A glycine sits within a helix of the target, a bacterial YCII-related domain-containing protein. Glycine is uncommon in helices, and its lack of a side chain leaves the backbone exposed. The starting nanobody covers this helix and reaches the loop that follows it.

Target sequence: MANYVLIYNDGKLPKTDAENEVIMAAWVKWFGDIGAALIDAGNPFGKSTAVATDGTVQAGAPSGLTGYTILSADSLDAATAWAKNCPHLSSGGIVEVYETLQVM

Starting nanobody: EVQLVESGGGLVQPGGSLTLSCAASGFIDNIHVMAWYRQAPGKKRELVAGIDIDGLKFYMDSVKGRFTISRDNAKNSVYLQMNSLRAEDTAVYYCAALGREEDDPTPRRLYWGQGTLVTVSS

This is the structural model for those sequences.
């Protein structure tokens, strides 16, 4: 059992209220299906910067990540199975799944 | 501690109506979504309807036109008006809230109620 961070990239915003209703329903359903394993439903990302080793600051992180969710799972395969049903994919987005390691 | 308390369940004839209520109590802040789920015997829990803090409502196709969700933000409460009830609507109905504990940078979580039984039978 470990925590997994799902990192979102790309994806299309809804163009109409009707599309937004469908997308909201899909996200709430998915969160409910995950249930107690949902650690942090997450948020979309707002503005970003990147800071280089020389201290240079770039407006807009080059990775272009758009949000996150954190869930617990027994394995990376199990976390990936949840990610396959993530509504972000239906919006044309990419979901990356990262295991977090417990360190002191 | 956050608690959700459902009420309004009961026995009703097909074609009848019921209003379910759910009140959130305890230290919960920024309840962004409140929703109703239901679980019939031997079935998976399914989303029924939800409403976000800005009043955006969403419904599953099977209940559109028959069920109406509404929210009273001052009371941290959500209501589900169920009309034209059918036998297939028989289930335990659960209230859920997506939010975080008050005045704490805690993760966003789903909080669940204990459920209220709705039985549609002649």
């Amino acid at each position: 059992m470990a925590n997994y961070v799902l990192i979102y990239n790309d994806g299309k915003l809804p163009k109409t209220d009707a599309e937004n209703e469908v997308i909201m329903a899909a996200w709430v359903k998915w969160f409910g299906d995950i249930g107690a394993a949902l650690i942090d439903a997450g948020n979309p990302f707002g503005k970003s910067t990147a800071v280089a080793t020389d201290g240079t600051v770039q407006a807009g992180a080059p990775s272009g990540l758009t949000g996150y969710t954190i869930l617990s799972a027994d394995s990376l395969d199990a976390a990936t199975a949840w990610a396959k049903n993530c509504p972000h994919l239906s919006s044309g987005g990419i979901v990356e799944v990262y295991e977090t390691l417990q360190v002191m | 501690e956050v608690q959700l308390v459902e009420s309004g369940g009961g026995l009703v004839q097909p074609g009848g109506s019921l209003t379910l209520s759910c009140a959130a109590s305890g230290f919960i802040d920024n309840i962004h979504v409140m929703a109703w789920y239901r679980q019939a015997p031997g079935k998976k829990r399914e989303l029924v309807a939800g409403i976000d803090i800005d009043g955006l409502k969403f419904y599953m196709d099977s209940v559109k036109g028959r069920f109406t969700i509404s929210r009273d933000n001052a009371k941290n409460s959500v209501y589900l008006q169920m009309n034209s009830l059918r036998a297939e609507d028989t289930a335990v109905y659960y209230c859920a809230a997506l939010g975080r504990e008050e005045d704490d940078p805690t993760p966003r979580r789903l909080y669940w109620g204990q459920g209220t039984l709705v039985t549609v039978s002649s």

All structures and binding outcomes here are predictions, with no affinity measurements behind them. Numbering is sequential along each chain and follows no antibody scheme.

At the start, the binder's framework residues Tyr37, Leu47 and Trp112 and its CDR2 residues Leu56 and Phe58 lie along the target helix, from Glu21 to Gly32. CDR3 meets target Phe31 and the loop at Asp40 to Gly42. Each design is compared with its parent, the best design so far.

## Design 1: Positions 58 and 108

Phe58→Ala in CDR2 with Arg108→Leu in CDR3 gives a better predicted binder, which becomes the parent. Ala58 gives up target Met24 and Val28, keeps Ala25 and adds Glu21, while binder Val33 and Asp52 pick up Val28 and Met24, respectively. Leu108 loses arginine's hydrogen bond to target Gly42, but its backbone still bonds to Asp40 and Ala41. Neither mutation can be credited alone.

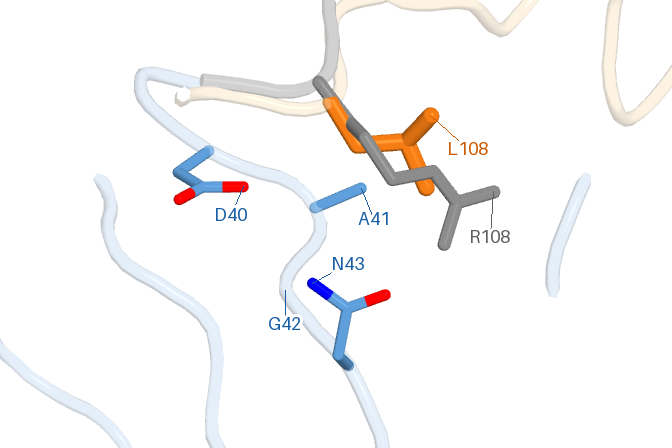
Arg108→Leu, with the old side chain gray, the new one orange, and target Asp40, Ala41, Gly42 and Asn43 blue. Here and below, any dashes link polar atoms that lie close in one sampled model; the text goes by what most predictions agree on, which may be fewer bonds.

## Design 2: Positions 57 and 106

Lys57→Tyr in CDR2 with Thr106→Phe in CDR3 scores below the parent and is dropped. Tyr57, like lysine, only grazes target Glu21 and Met24, and Phe106 adds a faint touch of Tyr68 to that of Asp40. Neither ring finds firm packing, though the contacts do not explain the loss.

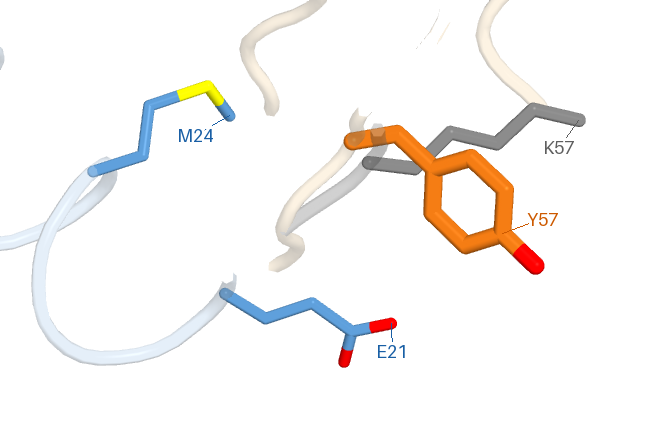
Lys57→Tyr beside target Glu21 and Met24.

## Design 3: Position 107

Pro107→Ile in CDR3 scores about level with the parent, so proline stays. Both residues rest against target Asp40. Binder Thr106 gains a backbone hydrogen bond to target Asn43 while binder Val33 loses contact with Val28, changes that may offset each other.

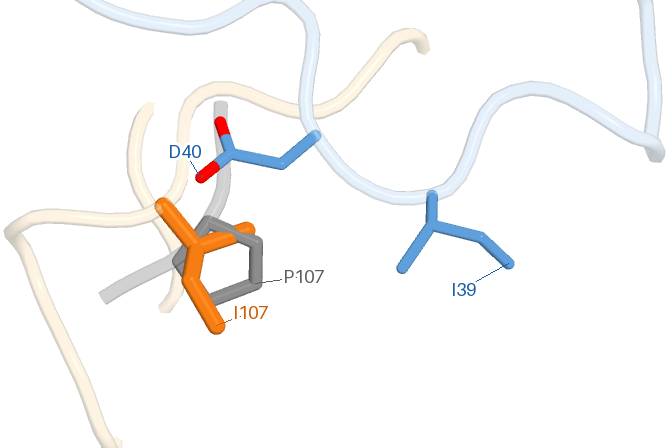
Pro107→Ile beside target Ile39 and Asp40.

## Design 4: Positions 33 and 50

Val33→Leu in CDR1 with Gly50→Thr in CDR2 is strongly disfavored by the calculation and is discarded. In the parent, Val33 lies against target Val28 and Gly50 skims Met24. The variant yields no reliable complex. Added bulk may crowd the helix, but either mutation could be responsible.

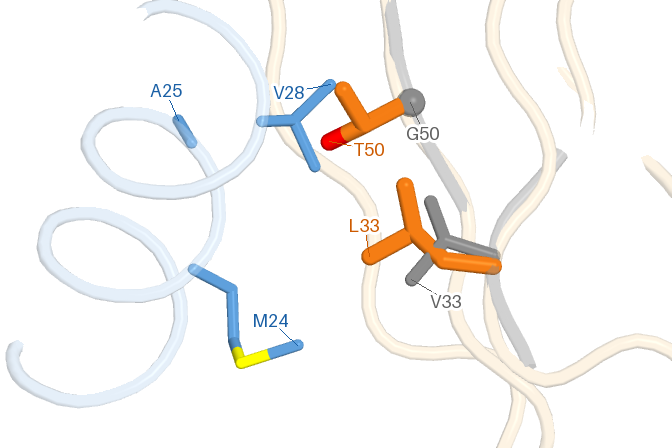
Val33→Leu and Gly50→Thr near target Met24, Ala25 and Val28.

## Design 5: Position 107

Pro107→Tyr makes a far poorer predicted binder, and the parent stands. Proline sits against target Asp40, whereas the tyrosine variant cannot be placed with confidence. Since isoleucine is tolerated, the large aromatic ring is a likelier cause than the loss of proline's rigidity.

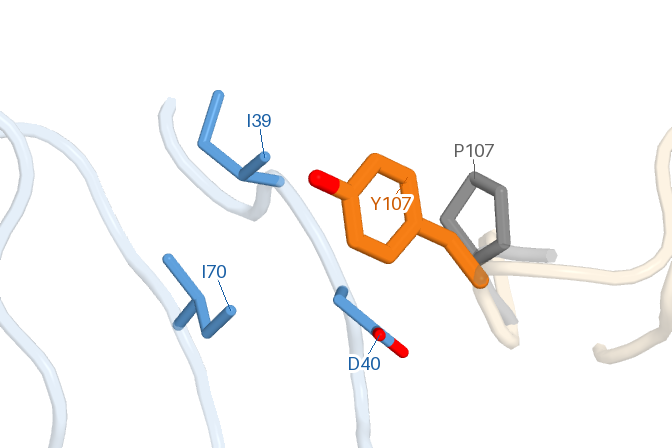
Pro107→Tyr near target Ile39, Asp40 and Ile70.

## Design 6: Position 28

Ile28→Thr in the binder's CDR1 is expected to leave affinity about unchanged and is not kept. Neither side chain makes lasting contact with the target, which probably explains why a hydrophobic and a polar residue serve equally well.

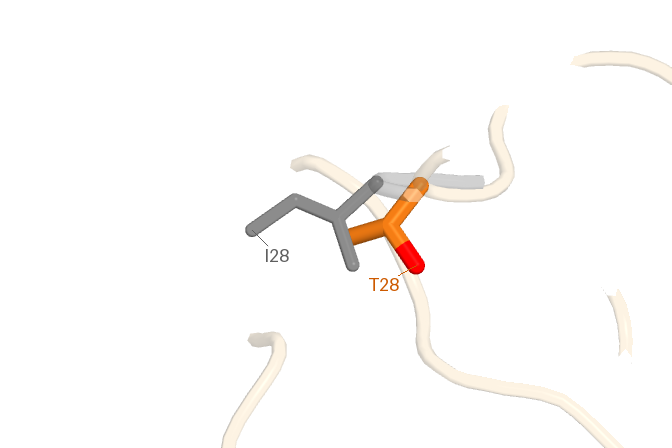
Binder Ile28→Thr, with no target residue close enough to be drawn.

## Design 7: Position 35

Ala35→Tyr in CDR1 outperforms the parent in silico and is carried forward. Alanine hardly reaches target Val28. Tyrosine packs against Val28 and Gly32 and hydrogen-bonds to the backbone of both. A ring with a hydroxyl plausibly suits this spot, where glycine leaves room to approach the main chain.

The binder also shifts. Its Tyr37 moves its hydrogen bond from the backbone of target Val28 to that of Gly32, its Leu47 trades Val28 for Gly32, and its Leu56 gains Ala25.

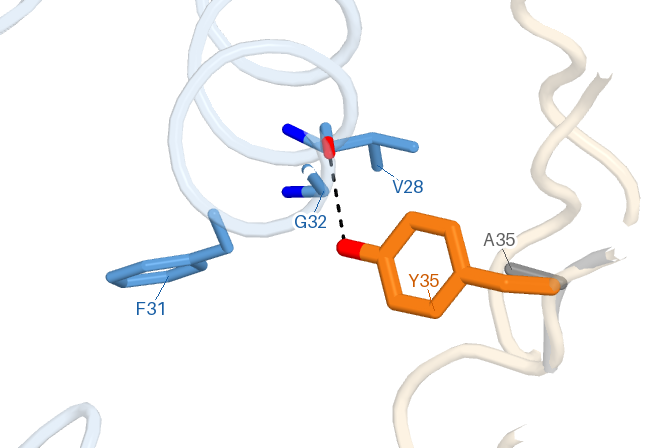
Ala35→Tyr near target Val28, Phe31 and Gly32, with the old binder overlaid on the new pose.

## Design 8: Position 107

Pro107→Ile, now on the Tyr35 parent, is expected to enhance affinity and is adopted. Position 107 still leans on target Asp40. Elsewhere, binder Leu47 gains target Lys29 and binder Leu98 loses Phe31, which does not clearly explain the gain. The same mutation is neutral in design 3, so its value appears to depend on Tyr35, perhaps through the shifted pose.

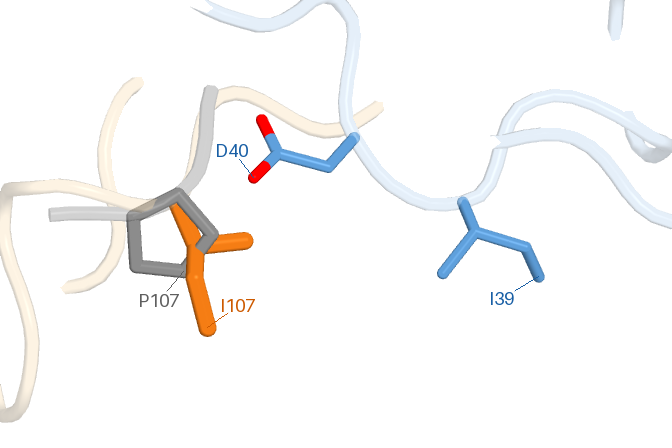
Pro107→Ile next to target Ile39 and Asp40.

## Design 9: Positions 35 and 107

Tyr35→Ala with Ile107→Thr underperforms in silico and is set aside. Alanine loses tyrosine's packing and hydrogen bonds at target Val28 and Gly32, and the binder shifts so that its Tyr37 bonds to Val28 again. Thr107 keeps the contact with target Asp40. The contacts point to position 35, but threonine may share in the loss.

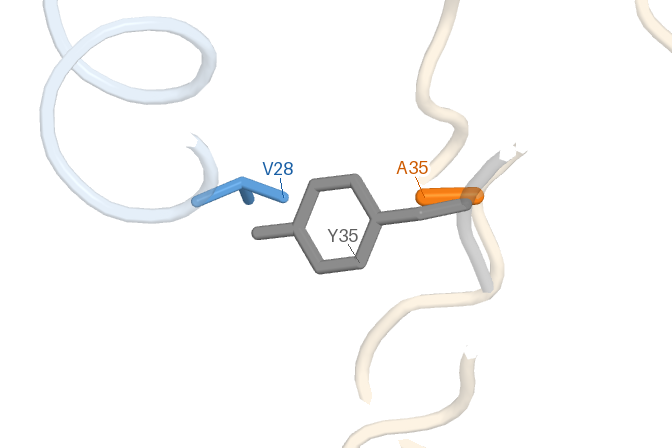
Tyr35→Ala near target Val28, with the old binder overlaid on the new pose.

## Design 10: Position 98

Leu98→His in CDR3 scores far below the parent, so leucine stays. Leu98 packs against target Ala41, and no dependable complex emerges with histidine. A polar imidazole is probably a poor partner for alanine's methyl group, as burying it costs hydrogen bonds to water.

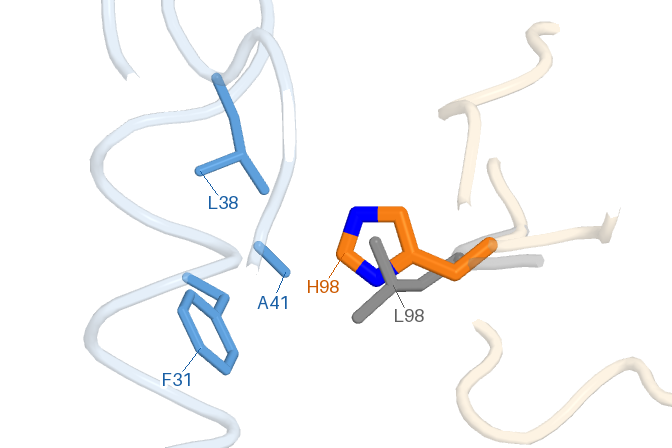
Leu98→His, overlaid on the parent's pose, near target Phe31, Leu38 and Ala41.

## Design 11: Position 108

Leu108→Tyr is expected to reduce affinity and is not retained. The backbone hydrogen bonds to target Asp40 and Ala41 survive, as does packing on Ala41, but neighboring binder Ile107 loses its contact with Asp40. The larger ring may nudge this part of CDR3 out of place.

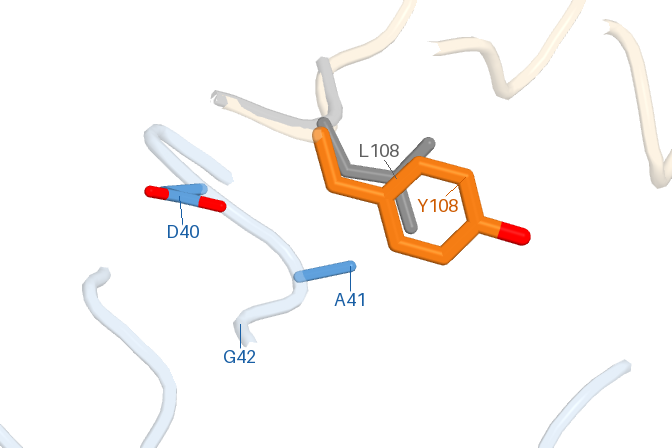
Leu108→Tyr beside target Asp40, Ala41 and Gly42.

## Design 12: Position 50

With Gly50→Gln, the nanobody is a much poorer predicted binder, and glycine remains. Glycine only brushes target Val28, whereas glutamine packs against Lys29. However, binder Tyr35 loses its packing on Val28 and its hydrogen bond to Gly32, and binder Leu56 loses Met24. A side chain here seems to take space the helix needs, a reading that also fits design 4.

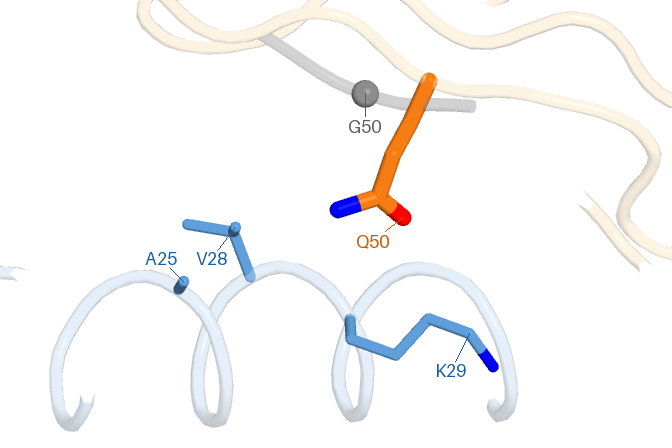
Gly50→Gln near target Ala25, Val28 and Lys29.

## Design 13: Position 110

Leu110→Pro in CDR3 is heavily disfavored by the calculation and is dropped. Leucine covers target Gly35, just past the helix, and the proline variant has no trustworthy placement. Proline shortens the hydrophobic reach and restricts the backbone, and either effect could unsettle the loop.

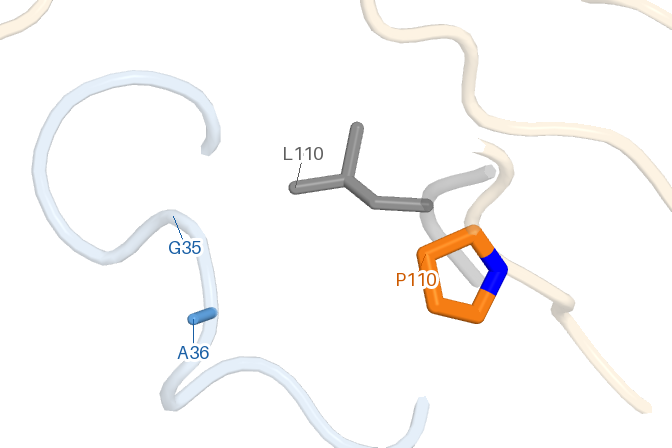
Leu110→Pro, overlaid on the parent's pose, near target Gly35 and Ala36.

## Design 14: Position 108

Leu108→His roughly matches the parent in silico, and leucine is kept. Histidine preserves the backbone hydrogen bonds to target Asp40 and Ala41 and the packing on Ala41, while binder Leu98 regains target Phe31. Compare histidine at position 98: position 108 probably accepts it because so much of its interaction runs through the main chain.

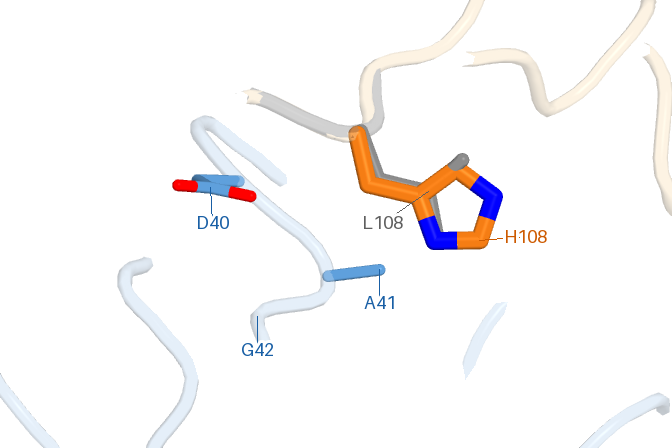
Leu108→His beside target Asp40, Ala41 and Gly42.

## Design 15: Position 35

Tyr35→Thr is expected to reduce affinity sharply, so tyrosine stays. Threonine touches target Val28 but loses the hydrogen bonds and the contact with Gly32. The binder shifts, its Tyr37 returning to the Val28 backbone, and a new bond from binder Arg45 to Gly32 does not compensate. A hydroxyl apparently needs tyrosine's reach to be useful here.

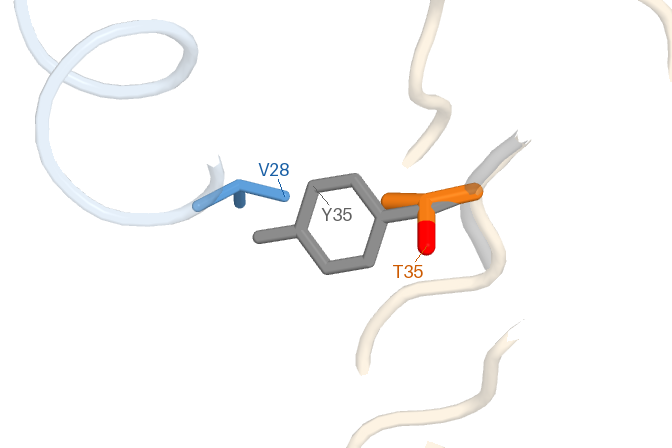
Tyr35→Thr near target Val28, with the old binder overlaid on the new pose.

## Design 16: Position 52

Asp52→Tyr in CDR2 scores below the parent and is discarded. Aspartate scarcely meets target Val28, while tyrosine packs against both Met24 and Val28. These contacts do not explain the result, and they show that extra hydrophobic packing need not improve a prediction.

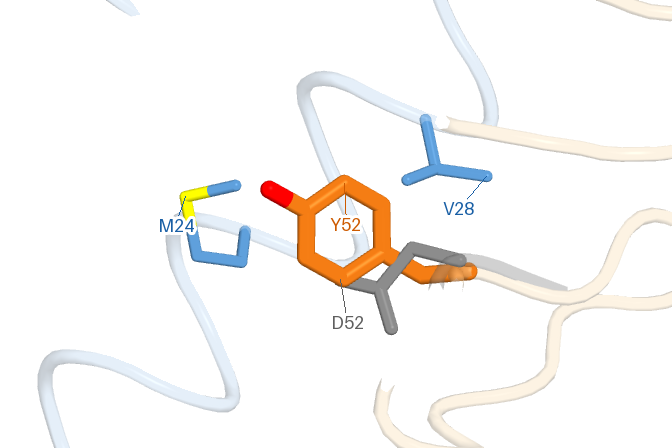
Asp52→Tyr beside target Met24 and Val28.

## Design 17: Positions 35 and 56

Tyr35→Val with Leu56→His underperforms by a wide margin in silico, leaving the parent in place. No convincing complex is found. Valine cannot make tyrosine's hydrogen bonds to target Val28 and Gly32, and histidine puts a polar ring where leucine meets Glu21, Met24 and Ala25. Either change, or both, may be responsible.

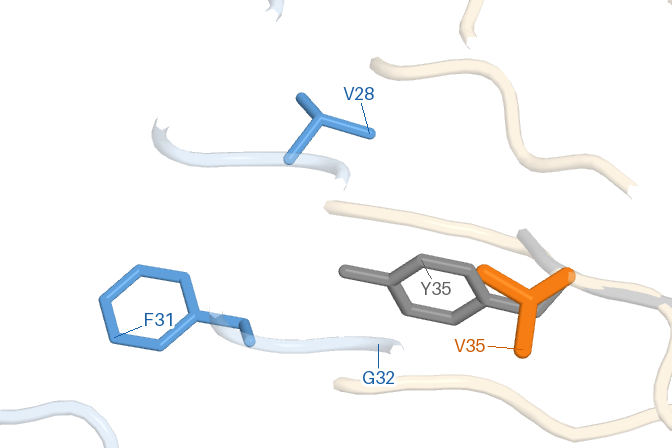
Tyr35→Val, overlaid on the parent's pose, near target Val28, Phe31 and Gly32.

## Design 18: Position 107

Ile107→Val is neither favored nor disfavored by the calculation, and isoleucine remains. Valine rests on target Asp40 as isoleucine does. Both are hydrophobic and branched at the β-carbon, so isoleucine's extra carbon seems dispensable.

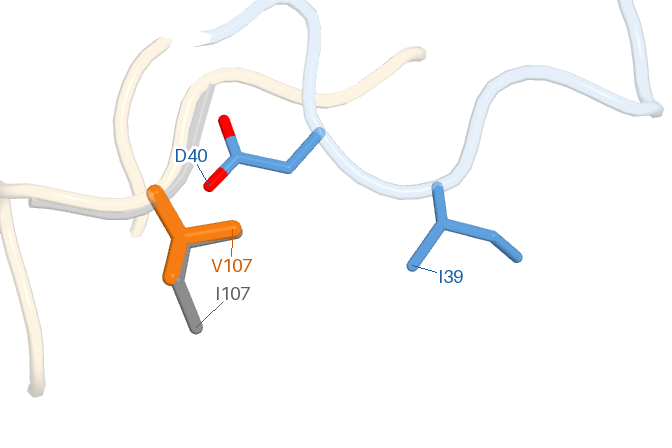
Ile107→Val beside target Ile39 and Asp40.

## Design 19: Position 108

Leu108→Met gives a comparable predicted binder and is not carried forward. The backbone hydrogen bonds to target Asp40 and Ala41 persist, along with packing on Ala41. As with histidine at this position, binder Leu98 regains target Phe31 without evident benefit.

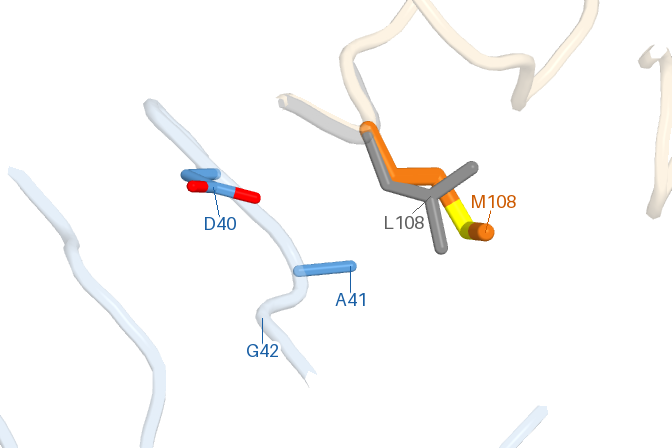
Leu108→Met beside target Asp40, Ala41 and Gly42.

## What the target asks of a binder

The best overall is design 8, which carries Ala35→Tyr, Phe58→Ala, Pro107→Ile and Arg108→Leu. It is a far better predicted binder than the start, and its interface is modelled with confidence.

Final sequence: EVQLVESGGGLVQPGGSLTLSCAASGFIDNIHVMYWYRQAPGKKRELVAGIDIDGLKAYMDSVKGRFTISRDNAKNSVYLQMNSLRAEDTAVYYCAALGREEDDPTILRLYWGQGTLVTVSS

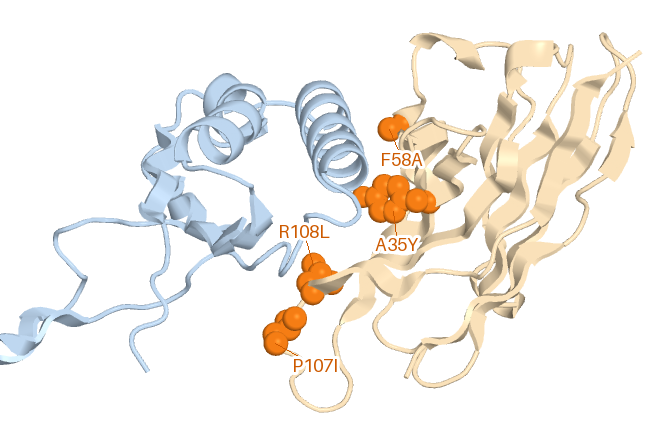
The final complex, with the target pale blue, the binder pale orange and the side chains that differ from the start as orange spheres.

On the target helix, the predictions favor tyrosines that reach the backbone. Binder Tyr35 bonds to target Val28 and Gly32, with Tyr37 joining it at Gly32, and every design that shrinks Tyr35 scores lower. Binder Val33, Leu47, Leu56 and Ala58 supply the surrounding nonpolar packing. Glycine is favored over glutamine at position 50, and aspartate over tyrosine at 52.

On the target loop, the favored design holds Asp40 and Ala41 through the backbone of binder residue 108, while binder Arg100 and Thr106 hydrogen-bond to Asn43. Leucine, methionine and histidine serve about equally at 108, and position 107 does best with isoleucine or valine once Tyr35 is present. Binder Leu98 covers target Ala41, and binder Leu110 and Trp112 cover Gly35.

The calculations argue against tyrosine at 107 or 108, histidine at 98 and proline at 110. Overall, they favor a binder that hydrogen-bonds to this target's exposed backbone, surrounds those bonds with mostly aliphatic side chains, and leaves room for the helix.